# Shaping a nanobody against an immunity protein 35 domain

The target was an immunity protein 35 domain-containing protein from Chitinophagaceae, possibly one domain of a longer chain. Its site combined a helical face, an exposed strand and the loop between them.

Target sequence: MLNFEQAKVIALSKLKEIENEAKIRLAFFENDTLSFDYGWVFFYQSEEFVKTGDTQNMIGGNAPILIDKYDGNIYLTGTRKDIKEYVKIYSEFKKTWLS

Starting nanobody (VHH): QVQLQESGGGLVQPGGSLRLSCAASGTTVSKSDMGWYRQAPGKERELVASISSDGATLYAESVEGRFTISRDNVKNTLYLQMNSLKPEDTAMYYCRDVTKDSWGQGTQVTVSS

Predicted structure:
């Protein structure tokens, strides 16, 4: 089972991949990370938006990164729903195969 | 009572495509939270993709961009379109209705040259 620092390393590695593909500097909203029973959700945006709040720098398609604490798998949520709904959905799917 | 029947598995070469089907009875696919799971030999079962009753989807990063979950409300059937298949996708694939807590029997996918 992962601790938060291990999960953050995985999430940062994935963020770097997204950054390289998109050709845009990215950063986490460090204070917004969600913890829940099965892992963590990391939120990101362009580095410039995270630093300045200037909406001209906002990007789309920045689905949060969900890290499962038990197996280290990465899940990409959509942006269609509130994140608490995605966490609830994921938790129901995770709960059923652990039982 | 809910019954889920998977089909569409088989042997395919790397880079190939398959479409899995899960025909449902005793439940309405469009009103349920549905998912595809897989289990490779010696590994734990894992969630591959899910679709909620309102159509929101979630994918494992390992399949994102290659697999697409969808449903056909007329046929009451859940689908998994699998493109760009890799040997590591080899597993037994299971359909699940999470809302009704029901599983299918599984369909084998084998990706080998």
């Amino acid at each position: 089972m992962l601790n938060f620092e291990q999960a953050k390393v995985i999430a940062l590695s994935k963020l770097k991949e997204i950054e390289n593909e998109a050709k845009i500097r990215l950063a986490f909203f460090e204070n917004d990370t969600l913890s829940f029973d099965y892992g963590w959700v990391f939120f990101y945006q362009s580095e410039e938006f995270v630093k300045t709040g200037d909406t001209q720098n906002m990007i789309g398609g920045n689905a949060p990164i969900l890290i499962d604490k038990y197996d280290g798998n990465i899940y990409l949520t959509g942006t269609r729903k509130d994140i608490k709904e995605y966490v609830k959905i994921y938790s129901e799917f995770k709960k059923t195969w652990l039982s | 009572q809910v019954q889920l029947q998977e089909s569409g598995g088989g042997l395919v070469q790397p880079g190939g495509s398959l479409r899995l089907s899960c025909a449902a009875s005793g439940t309405t696919v469009s009103k349920s939270d549905m998912g595809w799971y897989r289990q490779a030999p010696g590994k734990e079962r894992e969630l591959v993709a899910s679709i909620s009753s309102d159509g929101a989807t979630l994918y494992a990063e390992s399949v994102e961009g290659r697999f697409t979950i969808s449903r056909d409300n007329v046929k009451n059937t859940l689908y998994l379109q699998m493109n760009s298949l890799k040997p590591e996708d080899t597993a037994m694939y299971y359909c699940r209705d999470v809302t009704k807590d029901s599983w299918g029997q599984g369909t084998q996918v084998t990706v080998s040259s």

Residues are numbered sequentially along each chain, not by an antibody scheme. All structures and binding outcomes here were computed; none was measured.

At the start, the nanobody's framework and CDR2 lay along target strand residues I74 to L76, while its three CDRs met the target helix spanning E85 to W97. Every mutation was in the nanobody, and each mutant was compared with the parent sequence, the best design up to that point.

## 1. G35Y + D54N

G35 in CDR1 grazed target F93, while D54 in CDR2 formed a salt bridge with target K81 but lay near the like-charged E85. Predicted binding was essentially unchanged, and the parent sequence stayed.

Y35 packed on target I89 and F93 and hydrogen-bonded to E92 and the I89 backbone. N54 met target K81 and E85 without a charge. Losses elsewhere, including hydrogen bonds from nanobody Y37 and E46, may have offset these gains.

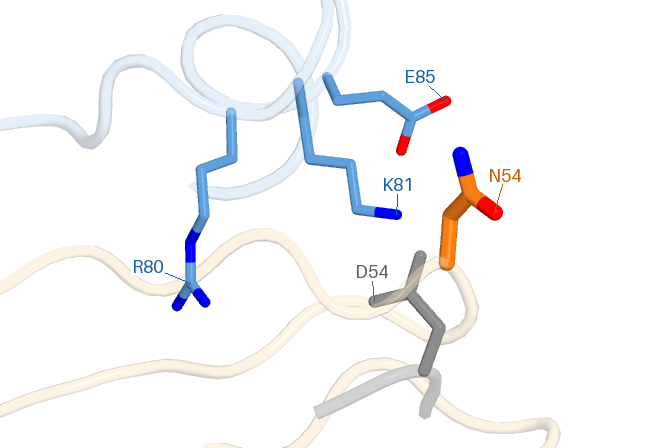
D54N beside target R80, K81 and E85, with the old side chain gray, the new one orange and target residues blue. Dashes in these pictures mark polar contacts in a single prediction; only those that persist from model to model count as bonds in the text.

## 2. D54G + L58R + Y59K

Alongside D54's salt bridge, CDR2 supplied L58, packed on target Y75 and Y90, and Y59, paired backbone to backbone with target L76. The mutant was predicted to weaken binding greatly and was discarded.

No reliable binding mode emerged. A charged arginine plausibly suited the aromatic patch poorly, although any of the mutations could have contributed.

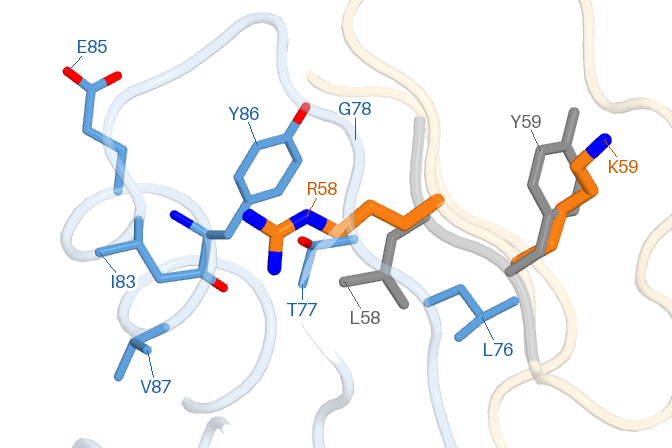
L58R and Y59K laid onto the parent's pose, near target L76, T77 and Y86.

## 3. L58H + Y59Q

L58 rested against the target tyrosines, and Y59 held the target strand through its backbone. Replacing both was predicted to diminish binding sharply, so the parent sequence remained.

The placement of the nanobody became uncertain. Histidine, more polar and rigid than leucine, may have fitted badly, but its effect could not be separated from that of Y59Q.

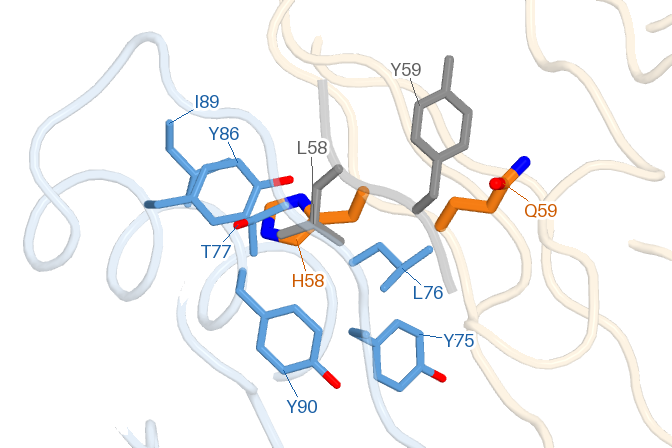
L58H and Y59Q with target Y75, L76, Y86 and Y90.

## 4. D33V + D54W + L58Y

D33 in CDR1 lay against target F93, D54 paired with target K81, and L58 covered target Y75 and Y90. Much weaker binding was predicted, and the mutant was dropped.

It had no dependable pose. The large rings at 54 and 58 may have crowded CDR2 off the surface.

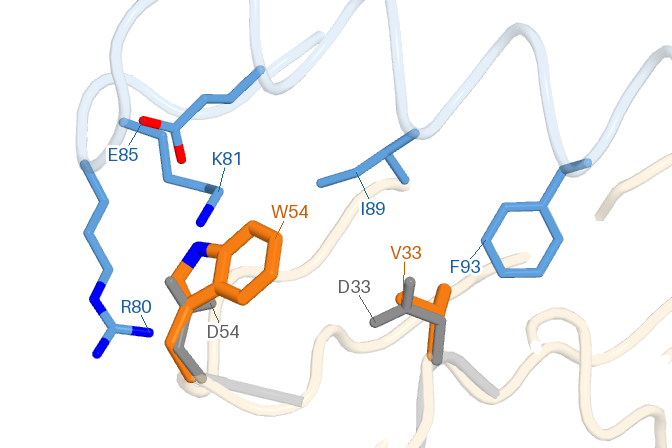
D54W and D33V laid onto the parent's pose, near target K81, E85 and F93.

## 5. A56I + T57L

In CDR2, A56 packed on target K81 and Y86, while T57 brushed target G78 and Y86. The pair left predicted binding about level and was not kept.

I56 additionally reached target I89, and L57 remained peripheral. Nanobody D54 lost its salt bridge, perhaps cancelling the extra hydrophobic contact.

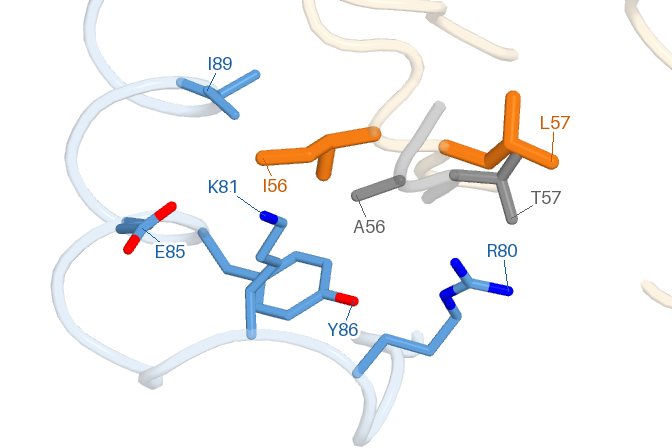
A56I and T57L with target K81, Y86 and I89.

## 6. D33I + D54P

These aspartates contacted target F93 and K81, respectively. Their replacement was predicted to weaken binding severely, leaving the parent sequence in place.

Without a trustworthy pose, the cause was unclear. Proline may have distorted the CDR2 turn, or isoleucine may have been unsuitable near the charged side of the target helix.

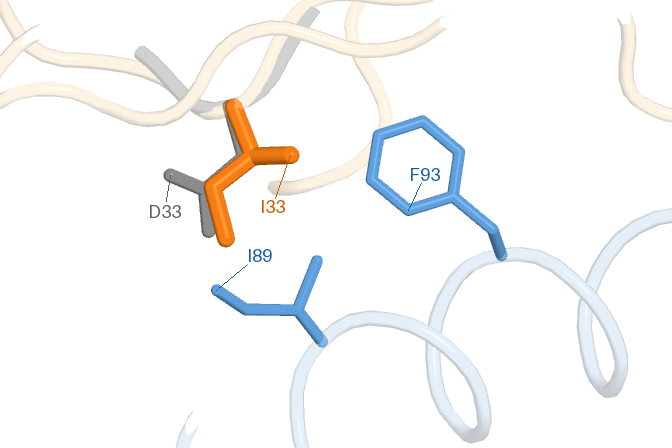
D33I laid onto the parent's pose, beside target I89 and F93.

## 7. D33R + A56L

D33 touched target F93, and A56 sat against target K81 and Y86. This combination was predicted to diminish binding and was set aside.

R33 formed a salt bridge with target E92, and L56 added packing on target R80 and I89, while nanobody R96 lost its packing on target T96. These mostly favorable-looking changes did not explain the decline.

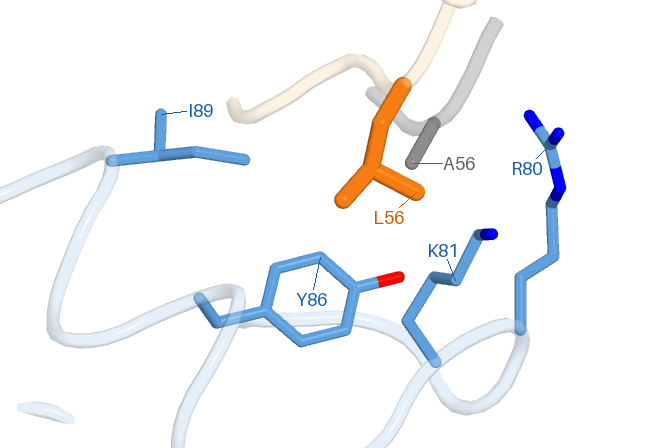
A56L among target R80, K81, Y86 and I89.

## 8. G35M + T57V

G35 and T57 made only glancing contacts, the first with target F93 and the second with target G78 and Y86. The mutations were predicted to weaken binding, and neither was retained.

M35 packed on target F93, while V57 stayed marginal. As in mutant 1, nanobody Y37 and E46 lost hydrogen bonds, but methionine offered none in return, which may explain the poorer result.

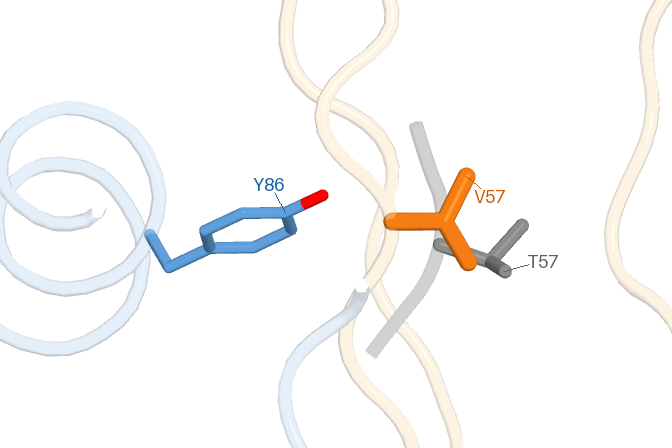
T57V next to target Y86.

## 9. D33N + V98H

D33 leaned on target F93, and V98 in CDR3 packed on target E92 and F93. Binding was predicted to diminish, so the parent sequence stood.

The complex could not be modelled with confidence. Removing the charge at 33 or placing a polar ring against target F93 could each have been responsible.

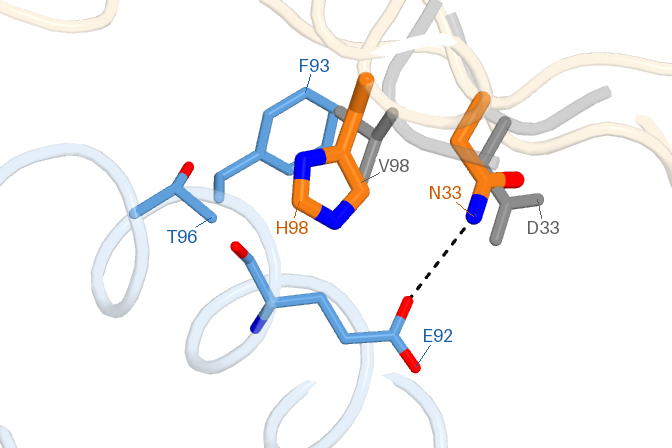
V98H and D33N with target E92, F93 and T96.

## 10. S50G + Y59H + R96G

S50 in CDR2 packed on target F93, Y59 paired with the target L76 backbone, and R96 in CDR3 packed on and hydrogen-bonded to target T96. Together the mutations were predicted to boost binding, and this mutant became the parent sequence.

H59 kept the backbone bond and added packing on target L76. The glycines contributed little directly, but nanobody V98 now reached target T96, and nanobody W103 reached T96 and W97. Removing the long arginine may have let the helix settle closer, though no mutation was tested alone.

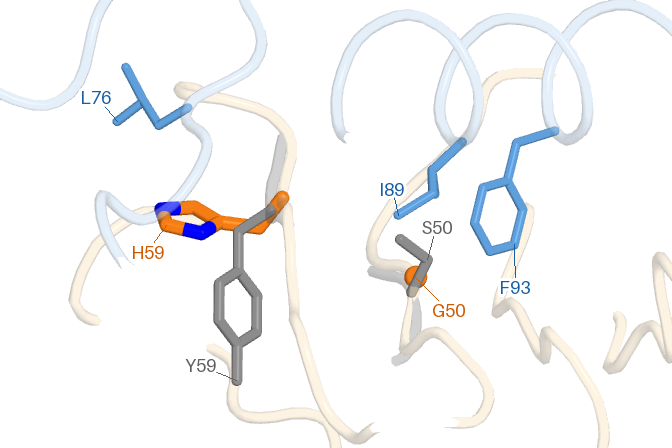
Y59H and S50G with target L76, I89 and F93.

## 11. G50H + V98L

G50 skimmed target F93, while V98 packed on target E92, F93 and T96. Enlarging both was predicted to weaken binding, and the mutant was discarded.

H50 reached target I89, but L98 kept only F93, and nanobody S52 lost its packing on I89. The extra bulk probably disturbed the fit along the helix.

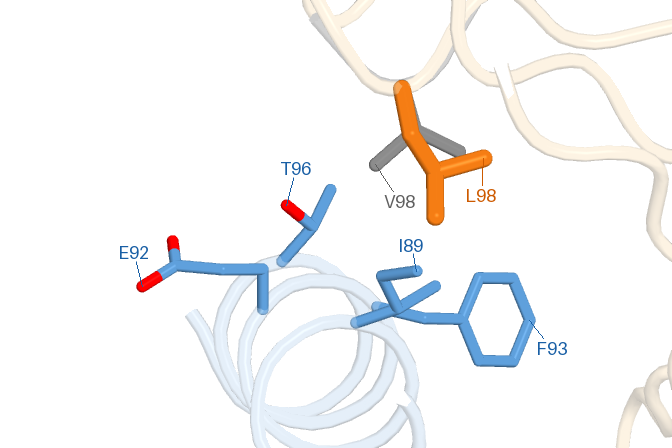
V98L with target I89, E92, F93 and T96.

## 12. G50S + I51L

G50 and its CDR2 neighbor I51 both lay at the fringe of target F93. The prediction showed no appreciable change in binding, and the parent sequence was kept.

S50 regained its packing on target F93, while L51 made no lasting contact. Glycine at 50 therefore seemed unnecessary for the gain in mutant 10.

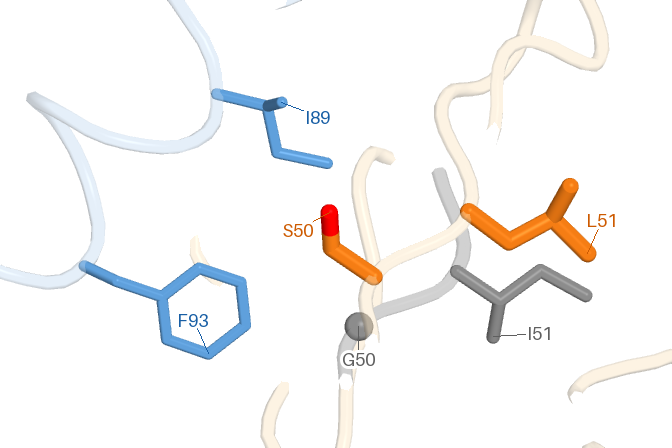
G50S and I51L near target I89 and F93.

## 13. G55D + H59L + D101N

G55 in CDR2 hydrogen-bonded through its backbone to target R80, H59 held target L76, and D101 in CDR3 grazed target T96 and S99. Predicted binding held steady, and the mutations were not adopted.

D55 and L59 preserved the backbone bonds, although packing on target L76 disappeared, and N101 remained peripheral. Main-chain contacts can survive side-chain changes, which probably explains this tolerance.

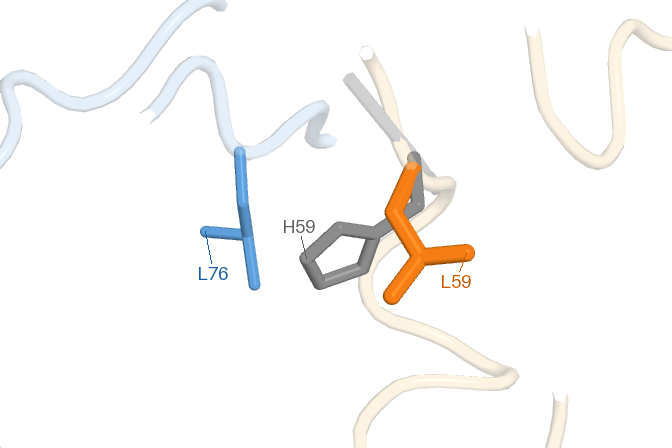
H59L beside target L76.

## 14. D54N + L58I

D54 contacted target R80 and K81 but still lay near the negative E85, and L58 now packed only on target Y90. The pair was predicted to strengthen binding and became the parent sequence.

I58 spread across target Y75, T77 and Y90. N54 bonded through its backbone to target K81 and packed on E85 without repulsion, while nanobody D33 gained a salt bridge with target K88. Since D54N had brought no net gain in mutant 1, the better fit of branched isoleucine was a plausible, though unisolated, cause.

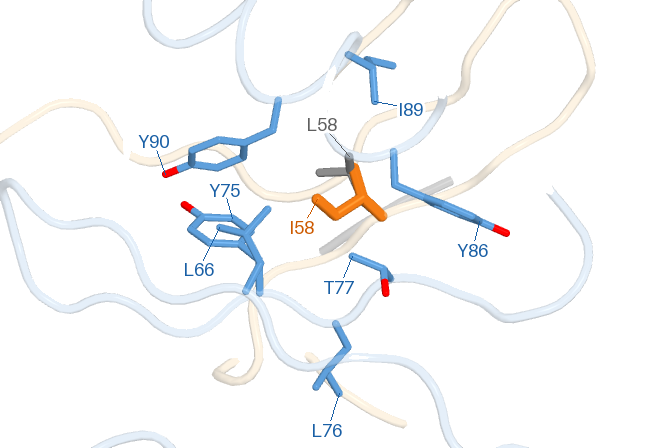
L58I among target Y75, T77, I89 and Y90.

## 15. H59Y + V98H

H59 bonded to and packed on target L76, while V98 rested on target E92 and F93. This mutant was predicted to diminish binding drastically and was dropped.

The nanobody adopted a different pose, with Y59 bonding to target Y75 and H98 packing on target W97. Tyrosine at 59 had supported the original pose, so suspicion fell more on V98H.

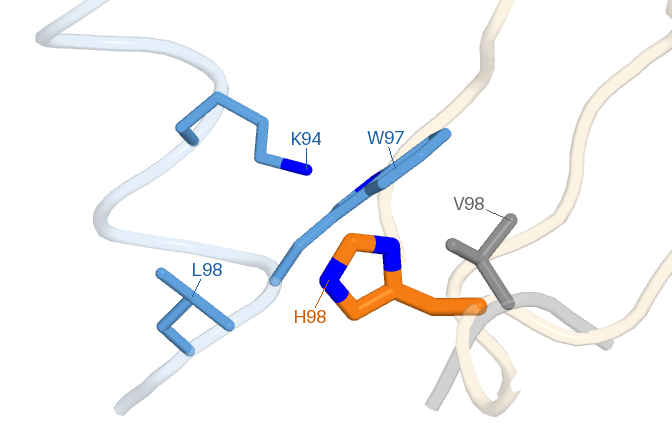
V98H near target K94, W97 and L98, with the parent laid onto the new pose.

## 16. G35Y + T57I

G35 had no stable target contact, and T57 lightly touched target L76, T77 and Y86. The mutations were predicted to boost binding, and both entered the parent sequence.

Y35 packed on target I89 and F93 and hydrogen-bonded to E92 and the I89 backbone, while I57 stayed peripheral. Nanobody S52 and A56 also gained packing on the helix. The Y37 and E46 hydrogen bonds lost in mutant 1 were already absent, so tyrosine may now have added its contacts at less cost. A contribution from T57I remained possible.

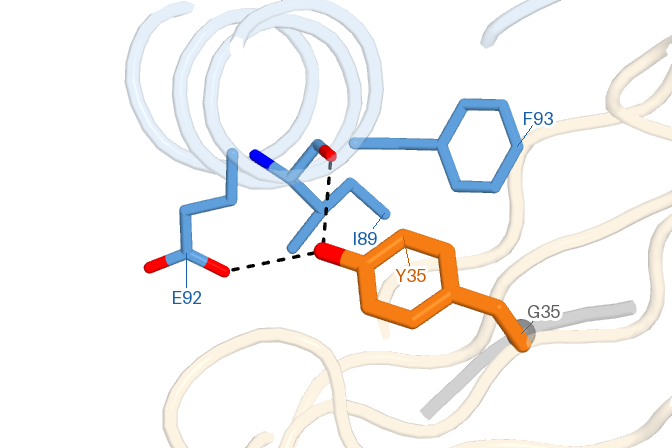
G35Y against target I89, E92 and F93.

## 17. Y35G + I58L + V98H

Y35 engaged target I89, E92 and F93; I58 covered target Y75, T77, I89 and Y90; and V98 met target E92 and F93. A large loss of binding was predicted, and the parent sequence stayed.

G35 lost contact, and L58 gave up target Y75 and T77. H98 hydrogen-bonded to target T96, apparently too little to compensate for the thinner packing.

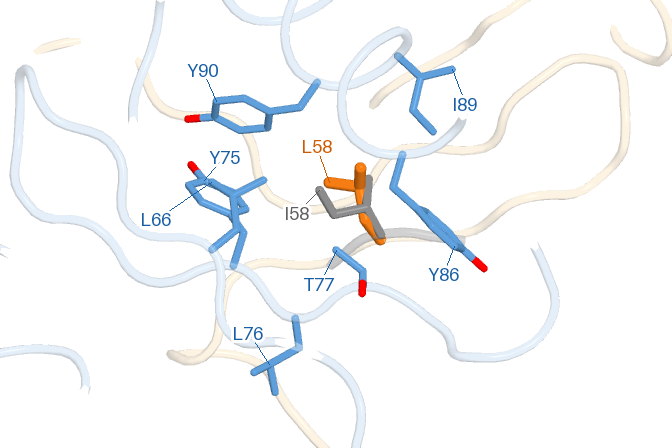
I58L with target Y75, T77, I89 and Y90.

## 18. Y35P + A56G

Y35 packed on and hydrogen-bonded to the target helix, and A56 fitted against target K81, E85 and Y86. The substitutions were predicted to weaken binding substantially and were rejected.

P35 retained only target F93, G56 scarcely reached the surface, and nanobody D33 lost its salt bridge with target K88. Both smaller residues probably left space unfilled.

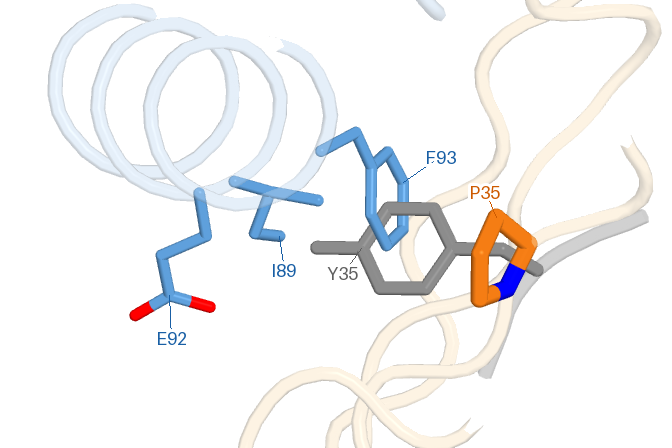
Y35P beside target I89, E92 and F93.

## 19. Y35K + A56L

Y35 spanned target I89, E92 and F93, while A56 lay on target K81, E85 and Y86. Binding was predicted to diminish steeply, and the parent sequence was retained.

K35 hydrogen-bonded to target T96 and the F93 backbone, but left I89 and formed no salt bridge with E92. L56 lost target K81, and the D33 bridge to target K88 broke. Flexible lysine was probably a poor substitute for the ring, though A56L had also accompanied an earlier decline.

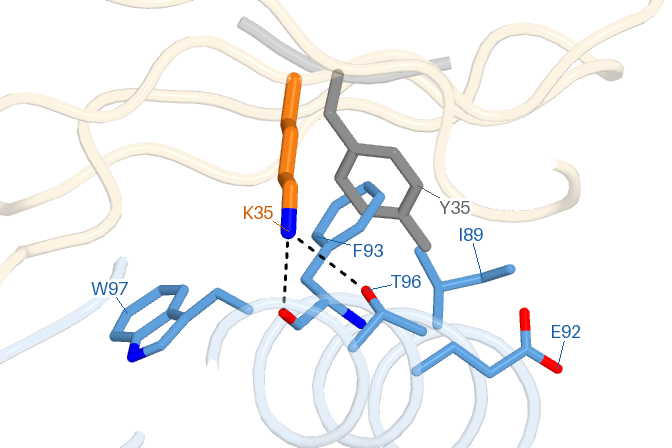
Y35K with target E92, F93, T96 and W97.

## What the target favored

The best design was mutant 16, carrying G35Y + S50G + D54N + T57I + L58I + Y59H + R96G. It had a confidently modelled interface and was predicted to bind far more strongly than the starting nanobody.

Final sequence: QVQLQESGGGLVQPGGSLRLSCAASGTTVSKSDMYWYRQAPGKERELVAGISSNGAIIHAESVEGRFTISRDNVKNTLYLQMNSLKPEDTAMYYCGDVTKDSWGQGTQVTVSS

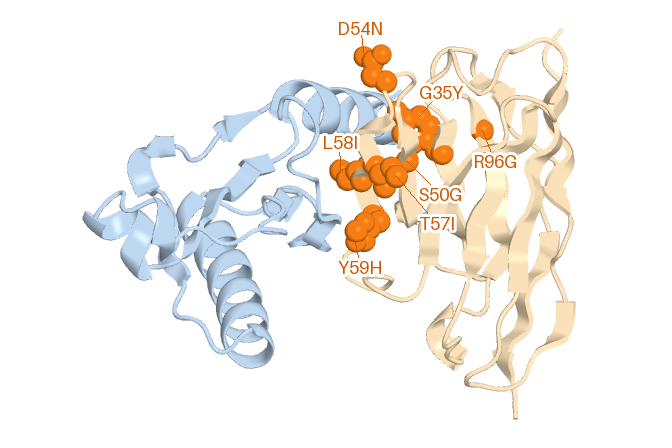
The final complex, with the target pale blue, the nanobody pale orange and side chains that differ from the start as orange spheres.

The predictions favored hydrophobic cover over target Y75, I89, Y90 and F93. Nanobody tyrosine at 35 supplied both a ring and hydrogen bonding, isoleucine suited 58, and compact valine suited 98, supported by framework Y37, L47 and W103. Along the target strand, nanobody L47, H59 and E61 made backbone hydrogen bonds, while E61 and E64 paired with target K14.

At the polar rim, the predictions favored aspartate at nanobody 33 facing target K88 and neutral asparagine at 54 beside target E85. Small residues suited nanobody 50 and 96, and alanine sufficed at 56.

Choices to avoid, by the same predictions, included replacing nanobody D33 or V98, putting charged or aromatic residues at 58, and giving up Y35 once it was established. Because mutations always came in groups, these preferences were inferences from combinations.